The target is a type II toxin-antitoxin system RelE/ParE family toxin from Stenotrophomonas. The site is one face of a helix, mixing charged and small nonpolar side chains, together with the loop that follows it.

Target sequence: MGKKNKASKKGADKVGTAKKSQPVREFAFHGSAQDDLSDLPENIRDRFSVALTAVQHGLEPTIAFRHLHVSKGKSAIELKINGRPAYRVVYTTKRPGKVDVVYAGKKTAQGTDTAMMETVEKRLSNL

Starting minibinder, 78 residues: SEDHANLRRFIKPLKKLVKKKNYPVAQKLFTMFVKTQGKSDDKKFARQMKKLYKTRKKLTNKKNFNKVIKTAKKIAAQ

This is the structural model for those sequences.
Amino acid sequence: MGKKNKASKKGADKVGTAKKSQPVREFAFHGSAQDDLSDLPENIRDRFSVALTAVQHGLEPTIAFRHLHVSKGKSAIELKINGRPAYRVVYTTKRPGKVDVVYAGKKTAQGTDTAMMETVEKRLSNL
Amino acid sequence: SEDHANLRRFIKPLKKLVKKKNYPVAQKLFTMFVKTQGKSDDKKFARQMKKLYKTRKKLTNKKNFNKVIKTAKKIAAQ
């Protein structure tokens, strides 16, 4: 057996995709986002996975979120898990049929996370 | 608390799926959500979530979903 895919995407696939009759969005992970999400502590990763699964089915996330202020013509939503440390995942549903995950990581700065926003903008520009 | 706020936030998408009779997806999301909440540092909240988790296999119809939604609303109001 080859290397296993990581939790959030694999969890959805393992829940019996053969029984699902409704079309769902497909996950796409950009840059290192899939590995970064997989490397988060298990409880944090699992909470993001539930939220992304809700988004996959056209629902609002199950955790706190906000719309990011991003470049004109682009769209991004930031999922937030607060604490010490705090964690962030950024995605967009702008592409039809997709959930494009463009960032996952530990929050490293107070206030605006410029490094995160630079990464998000770069990855959004490739969509 | 944040635990109770997250539970309140979860109720809306769950109700939407139940209203549309999408019980398989509702069961999946419910199961995933309450499992993560059973790891809460709030011991009482974690016990309540673990009790809800035990009902997951019965969540195949509107009646049983309405029962767990009613319970979840009561917990979220605490």
């Amino acid at each position: 057996m080859g290397k296993k895919n990581k939790a959030s995407k694999k969890g959805a696939d393992k829940v019996g995709t053969a029984k699902k009759s409704q079309p769902v969005r497909e996950f796409a992970f950009h840059g290192s986002a899939q590995d970064d999400l997989s490397d988060l502590p298990e409880n944090i990763r699992d909470r993001f996975s539930v939220a992304l699964t809700a988004v996959q089915h056209g629902l609002e996330p199950t955790i706190a979120f906000r719309h990011l202020h991003v470049s004109k013509g682009k769209s991004a939503i930031e999922l937030k898990i607060n604490g010490r440390p705090a964690y962030r995942v950024v995605y967009t549903t702008k592409r039809p049929g997709k959930v494009d995950v463009v960032y996952a990581g530990k929050k490293t700065a107070q206030g605006t996370d410029t490094a995160m926003m630079e990464t998000v903008e770069k990855r959004l520009s490739n969509l | 608390s944040e635990d109770h706020a997250n539970l309140r936030r979860f109720i809306k998408p769950l109700k939407k799926l139940v209203k549309k009779k999408n019980y398989p997806v509702a069961q999946k999301l419910f199961t995933m959500f309450v499992k993560t909440q059973g790891k809460s540092d709030d011991k009482k909240f974690a016990r309540q979530m673990k009790k809800l988790y035990k009902t997951r296999k019965k969540l195949t119809n509107k009646k049983n979903f309405n029962k767990v939604i009613k319970t979840a609303k009561k917990i979220a109001a605490q």

The binder's first helix follows the loop, with Arg9 against target Thr62, Ile63 and Ala64, Phe10 on target Thr62, and Pro13, Lys16 and Leu17 around target Leu59. Its second helix lays Val25, Leu29, Met32, Phe33 and Thr36 along the target helix, from His57 back to Asp46, where binder Lys39 makes a salt bridge. All structures here are predicted, and the binding outcomes are computed from them rather than measured. Each step changes the parent sequence, meaning the best binder so far.

The first step, Arg9Lys, is predicted to diminish binding sharply. Lysine keeps the contact with target Ile63 but gives up Thr62 and Ala64, and a new salt bridge from binder Lys39 to target Glu42 does not compensate. Since the charge is conserved, arginine's reach and flat guanidinium group are probably what suit this loop.

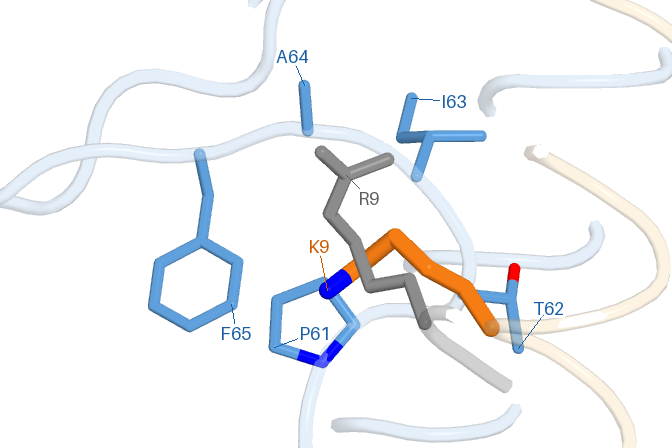
Arg9Lys, with the old side chain in gray, the new one in orange and target Pro61 to Phe65 in blue. Here and below, any dashes link polar atoms that lie close in one sampled model; the text goes by what most predictions agree on, which may be fewer bonds.

Arg9Trp with Lys16Phe is expected to hurt badly. Rigid aromatics replace flexible, charged side chains that lay on the target's Thr62 to Ala64 stretch and Leu59, and the binder can no longer be placed reliably. Either change could be responsible.

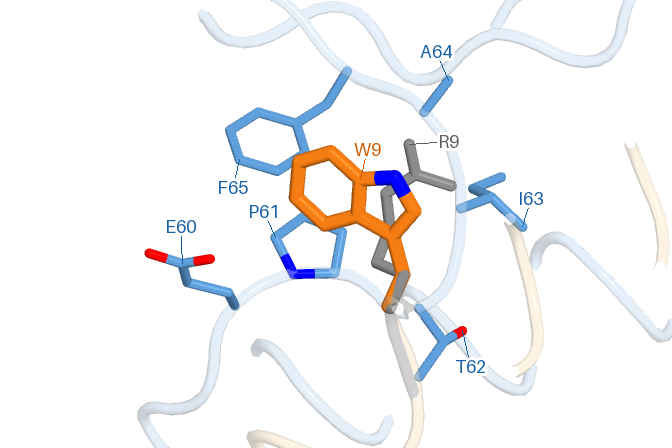
Arg9Trp, overlaid on the parent's pose beside target Glu60 to Phe65.

Pairing Phe10Tyr with Val25Ser is predicted to diminish binding greatly. The ring at position 10 stays on target Thr62, while serine turns a nonpolar contact with target His57 into a hydrogen bond. Binder Leu29 loses target Thr53, and binder Lys39 gains a salt bridge to target Glu42. Lost packing may outweigh the polar gains, though the changes are not tested separately.

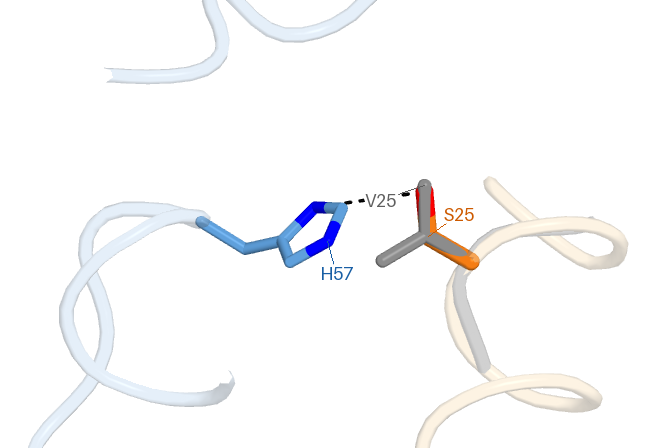
Val25Ser beside target His57, with the old binder overlaid on the new pose.

Asn6Asp with Lys43Pro is expected to help. Asn6 only grazed target Arg47 and the loop, whereas the similarly sized aspartate forms a salt bridge with that arginine. Binder position 43, in the third helix, has no lasting target contact before or after. The new charge pair is the likelier explanation, although an indirect effect of proline remains possible. Both changes enter the parent sequence.

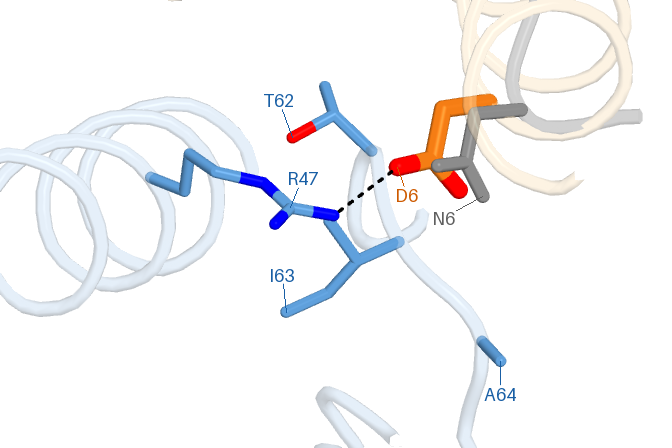
Asn6Asp with target Arg47, Thr62, Ile63 and Ala64.

On this new parent, Met32Tyr is predicted to diminish binding. Tyrosine retains methionine's contacts with target Val50 and Thr53 and extends to Ser49, while binder Lys39 loses a contact it had with target Asn43. A stiff ring may fit between the helices less comfortably than a flexible chain, even while touching more of the target.

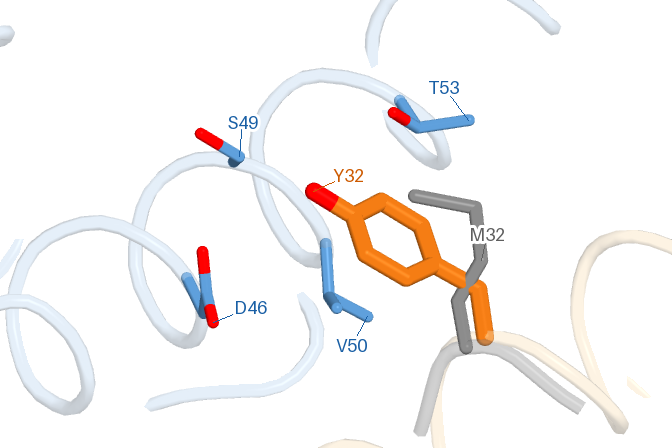
Met32Tyr with target Asp46, Ser49, Val50 and Thr53.

The next step combines Asp6Arg and Leu29Phe and is expected to hurt severely. No dependable binding arrangement emerges. Arginine would put a positive charge beside target Arg47, where aspartate made a salt bridge, and phenylalanine could crowd the spot leucine filled at target Thr53 and Ala54. Both are plausible causes.

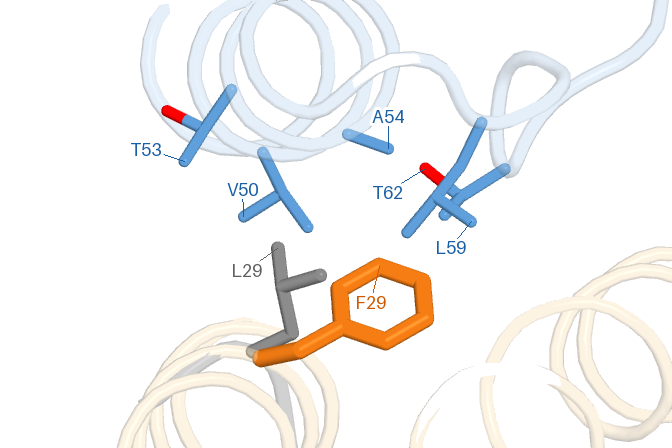
Leu29Phe, overlaid on the parent's pose near target Val50, Thr53, Ala54, Leu59 and Thr62.

Together, Asp6Phe and Phe10Ser are predicted to diminish binding substantially. Phe6 rests against target Arg47 and Ile63 but cannot pair charges, and binder Asp3 takes up a salt bridge to that arginine. Position 10 only brushes target Thr62 in either form, and binder Lys39 leaves target Asn43. The contacts do not clearly account for so large a loss.

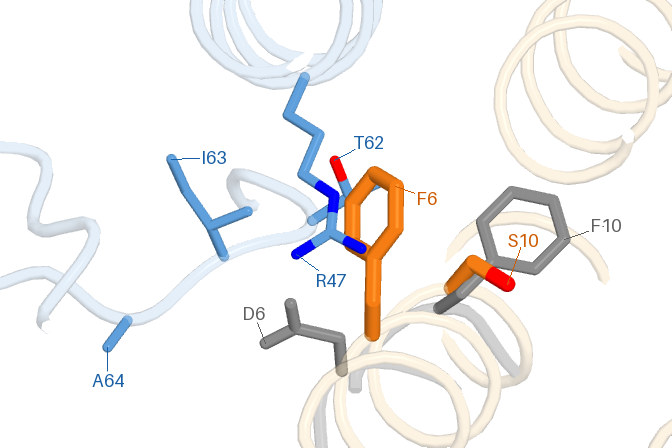
Asp6Phe and Phe10Ser with target Arg47 and Thr62 to Ala64.

Lys28Pro with Leu29Tyr is expected to hurt a great deal, and the binder's position becomes uncertain. Lys28 had only glancing contact with target Thr53 and His57, but proline may distort the binder's second helix. Tyrosine, meanwhile, brings a bulky ring to leucine's seat on target Thr53 and Ala54.

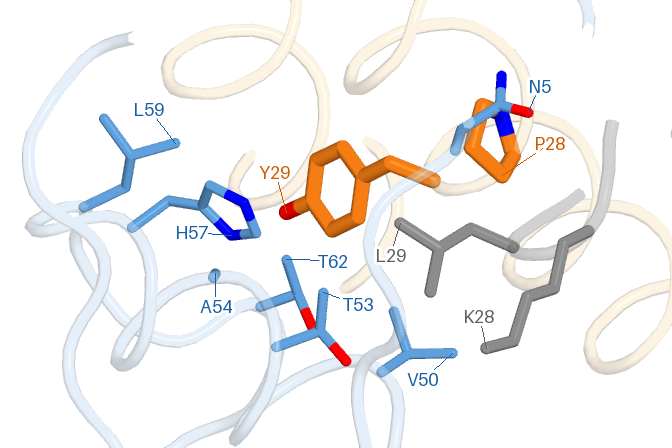
Lys28Pro and Leu29Tyr with target residues including Val50, Thr53, Ala54 and His57.

Arg9Ala alone is predicted to diminish binding steeply. Of the target loop residues that arginine covered, alanine reaches only Ile63, and binder Lys39 also loses target Asn43. The footprint at position 9 resembles lysine's, which suggests that spanning the loop matters.

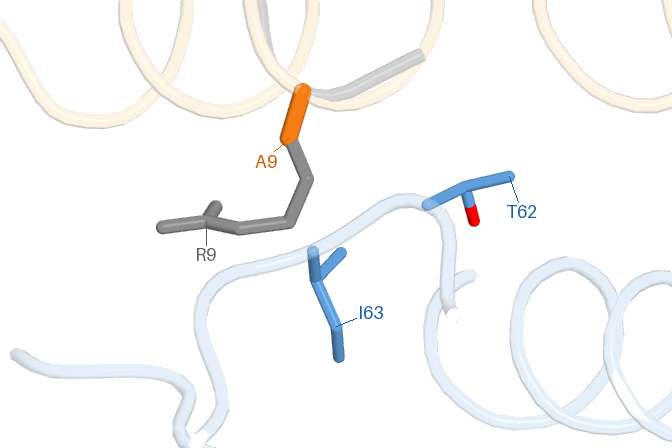
Arg9Ala beside target Thr62 and Ile63, with the old binder overlaid on the new pose.

Making Glu2Asn and Lys39Asn together is expected to hurt. Glu2 skimmed target Arg47 and Asn82, and Lys39 leaned on target Asn43. Neither asparagine holds a steady contact, and the binder shifts on the target. These longer, charged side chains at opposite ends of the interface may help set its register.

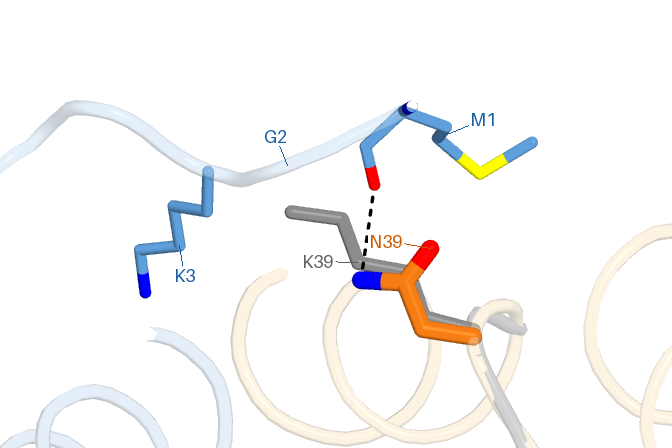
Lys39Asn with target Met1, Gly2 and Lys3, the old binder overlaid on the new pose.

Arg9Gln with Lys20Ser is predicted to diminish binding. Glutamine keeps target Thr62 and Ile63 and hydrogen bonds to the target backbone at Pro61 and Ile63, but misses Ala64. Position 20 has no stable contact either way. Binder Glu2 gains a salt bridge to target Arg47, while binder Lys39 loses target Asn43. The penalty is milder than with lysine or alanine at position 9, perhaps because glutamine still engages much of the loop.

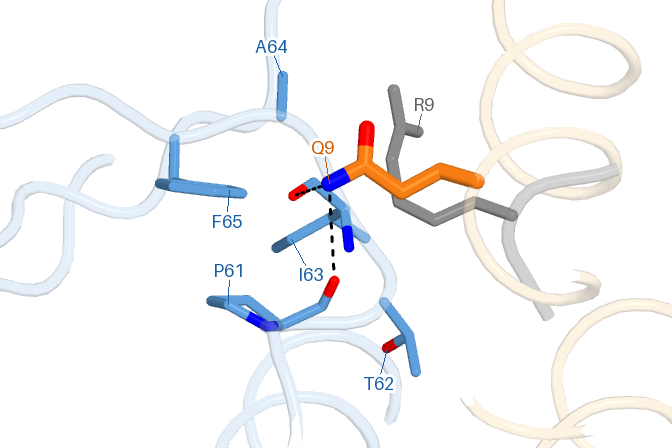
Arg9Gln alongside target Pro61 to Phe65.

Combining Arg9Ala with Leu17Gln is expected to hurt heavily. The changes remove arginine's coverage of the loop and put a polar group beside target Leu59, and no trustworthy complex results. Arg9Ala was already very costly alone, so this says little about glutamine at position 17.

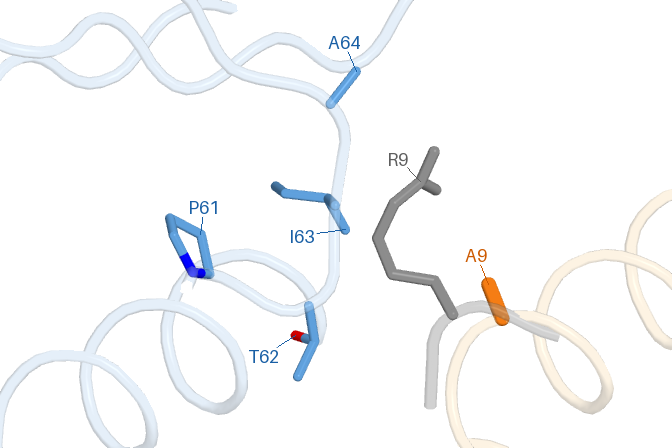
Arg9Ala alongside target Pro61 to Ala64.

With Leu17Ala, predicted binding is essentially unchanged. Alanine still touches target Leu59. Binder Pro13 moves from target Leu59 to Thr62, and binder Phe33 and Lys39 lose target Val50 and Asn43, respectively. Leucine's full bulk seems unnecessary here, but with no gain the parent sequence keeps it.

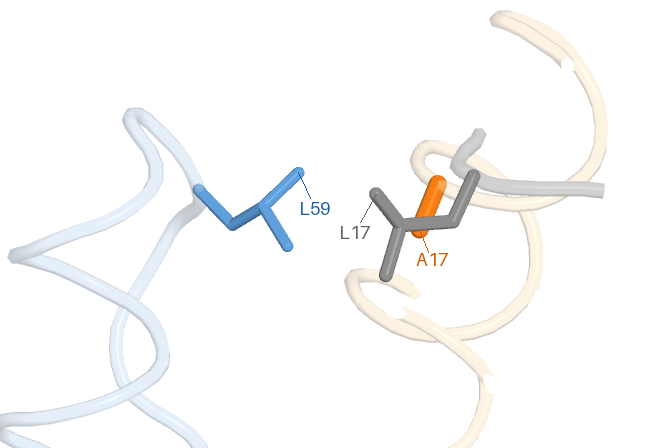
Leu17Ala next to target Leu59.

Phe33Lys is predicted to diminish binding markedly. The phenyl ring lay against both Val50 in the target helix and Thr62 in the target loop, whereas lysine scarcely reaches Val50. Binder Arg9 also loses target Thr62 and Ala64, binder Pro13 slides from target Leu59 to Thr62, and binder Glu2 pairs with target Arg47. The ring probably fills the space between helix and loop and supports the neighboring contacts.

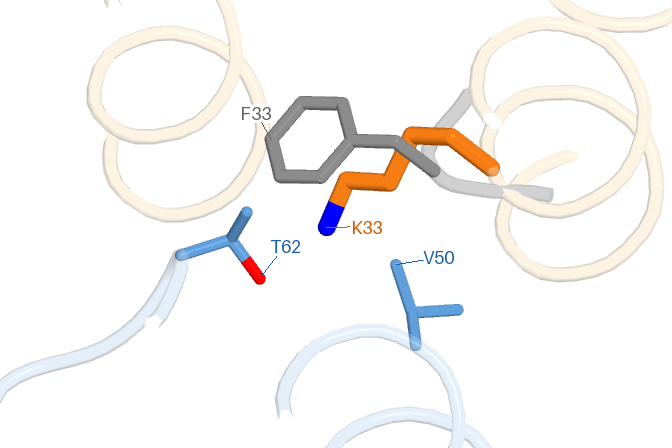
Phe33Lys with target Val50 and Thr62.

Pro13Asp is predicted to boost binding. Aspartate preserves the contact with target Leu59 and adds a hydrogen bond to the backbone of target Glu60. Binder Glu2 gains a salt bridge to target Arg47 and binder Asp6 settles against target Ile63, although binder Lys39 loses target Asn43. The benefit may come from the new bond, from relieving the first helix of a proline, or both. Asp13 joins the parent sequence.

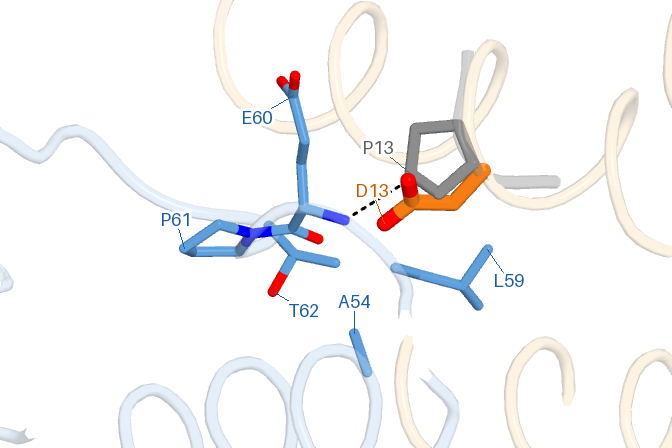
Pro13Asp with target Ala54 and Leu59 to Thr62.

Glu2Tyr with Asp13His is expected to hurt considerably. Tyrosine forfeits the salt bridge to target Arg47 and finds no lasting partner. Histidine hydrogen bonds to the target backbone at Glu60 and Pro61, but lies against target Glu60 and Thr62 instead of Leu59. Binder Asp6, Arg9 and Phe10 lose target Ile63, Ala64 and Thr62, respectively. The larger side chain may unsettle the first helix's fit, though its effect cannot be separated from the loss of Glu2.

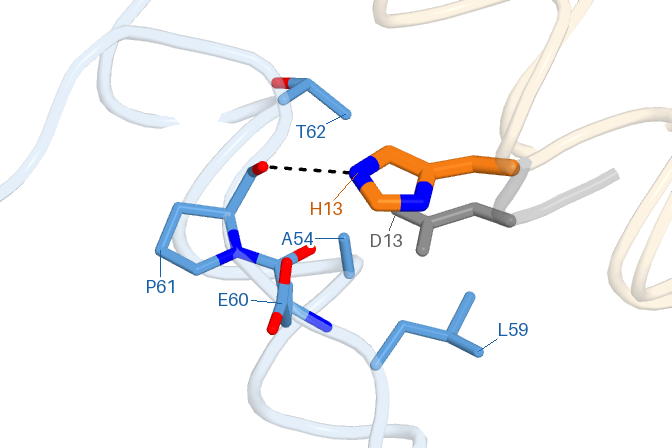
Asp13His with target Ala54 and Leu59 to Thr62.

Asp6Ser plus Lys20Ala is expected to make little difference, and neither is kept. Serine trades the target Arg47 salt bridge and Ile63 contact for a hydrogen bond to the backbone of target Thr62. Alanine drops a faint contact with target Gln22, and binder Arg9 loses target Ala64. An acid at position 6 thus looks replaceable here, possibly because binder Glu2 now also pairs with target Arg47.

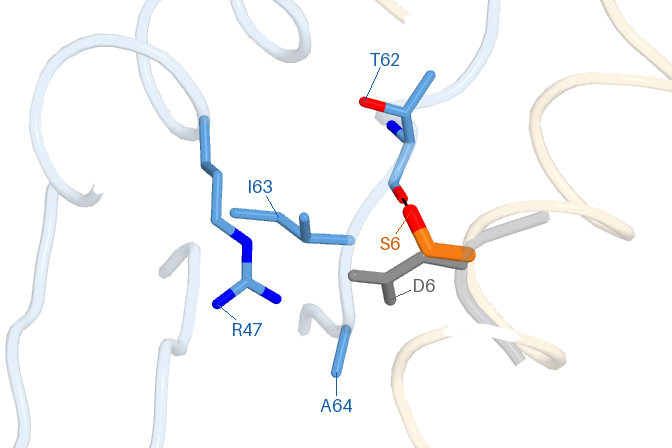
Asp6Ser with target Arg47, Thr62, Ile63 and Ala64.

Lys28Arg leaves predicted binding about where it was. Lysine hardly reached target Thr53 and His57, while arginine hydrogen bonds to that histidine. A bond at the rim may gain little over contact with water, and the parent sequence retains Lys28.

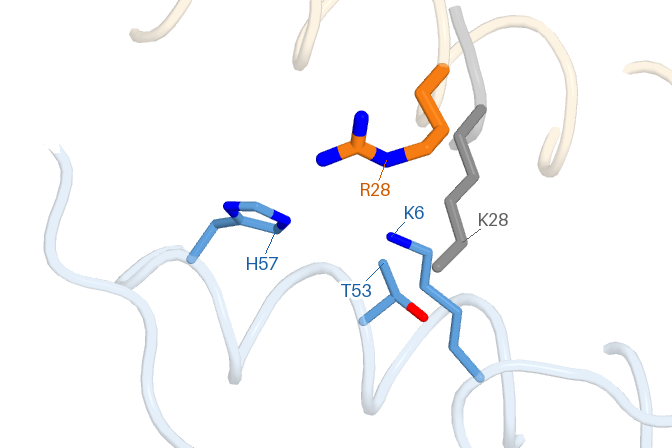
Lys28Arg with target Lys6, Thr53 and His57.

Met32Leu with Phe33Tyr is expected neither to help nor to hurt, and is not carried forward. Leucine makes lighter contact than methionine with target Val50 and Thr53, while tyrosine sits on target Val50 and Thr62 as phenylalanine did. This fits the idea that position 33 benefits from an aromatic ring and has room for a hydroxyl.

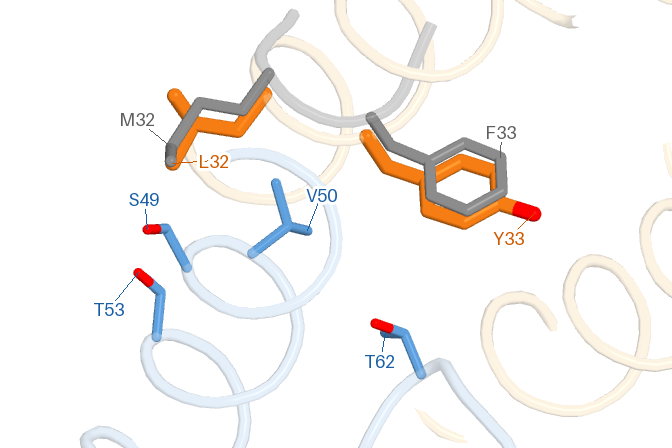
Met32Leu and Phe33Tyr with target Ser49, Val50, Thr53 and Thr62.

The best design overall carries Asn6Asp, Pro13Asp and Lys43Pro. It is predicted to bind far better than the starting design, with a confidently modelled interface.

Final sequence: SEDHADLRRFIKDLKKLVKKKNYPVAQKLFTMFVKTQGKSDDPKFARQMKKLYKTRKKLTNKKNFNKVIKTAKKIAAQ

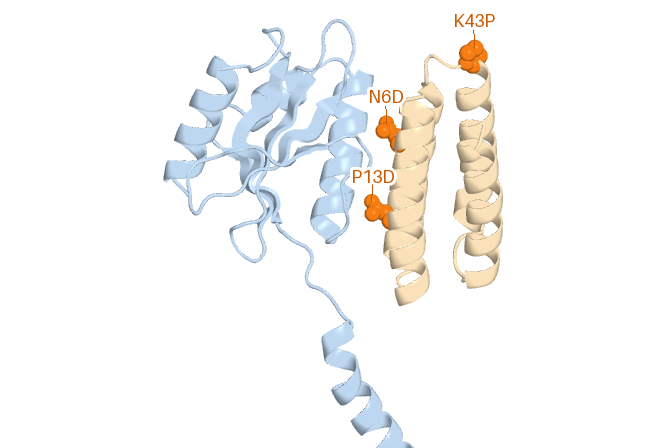
The final complex, with the target in pale blue, the binder in pale orange and side chains that differ from the start as orange spheres.

Against this target, the predictions favor a binder that holds the loop with one helix and covers the target helix with another. On the loop side, they favor arginine at binder position 9, spanning target Thr62 to Ala64, and aspartate at 13, beside target Leu59 and the Glu60 backbone. Target Arg47 appears to want an acidic partner, supplied by binder Glu2 and Asp6, though serine at 6 is tolerated in the Asp13 background. Position 17 can be as small as alanine.

On the binder's second helix, the predictions favor an aromatic at 33 between target Val50 and Thr62, nonaromatic hydrophobic side chains at 25, 29 and 32, and Lys39 near target Glu42 and Asp46. They argue most directly against replacing Arg9, or placing lysine at 33 or tyrosine at 32. Aromatics at 29, proline at 28, serine at 25, histidine at 13, and arginine or phenylalanine at 6 also look unfavorable, though each appears only alongside another change.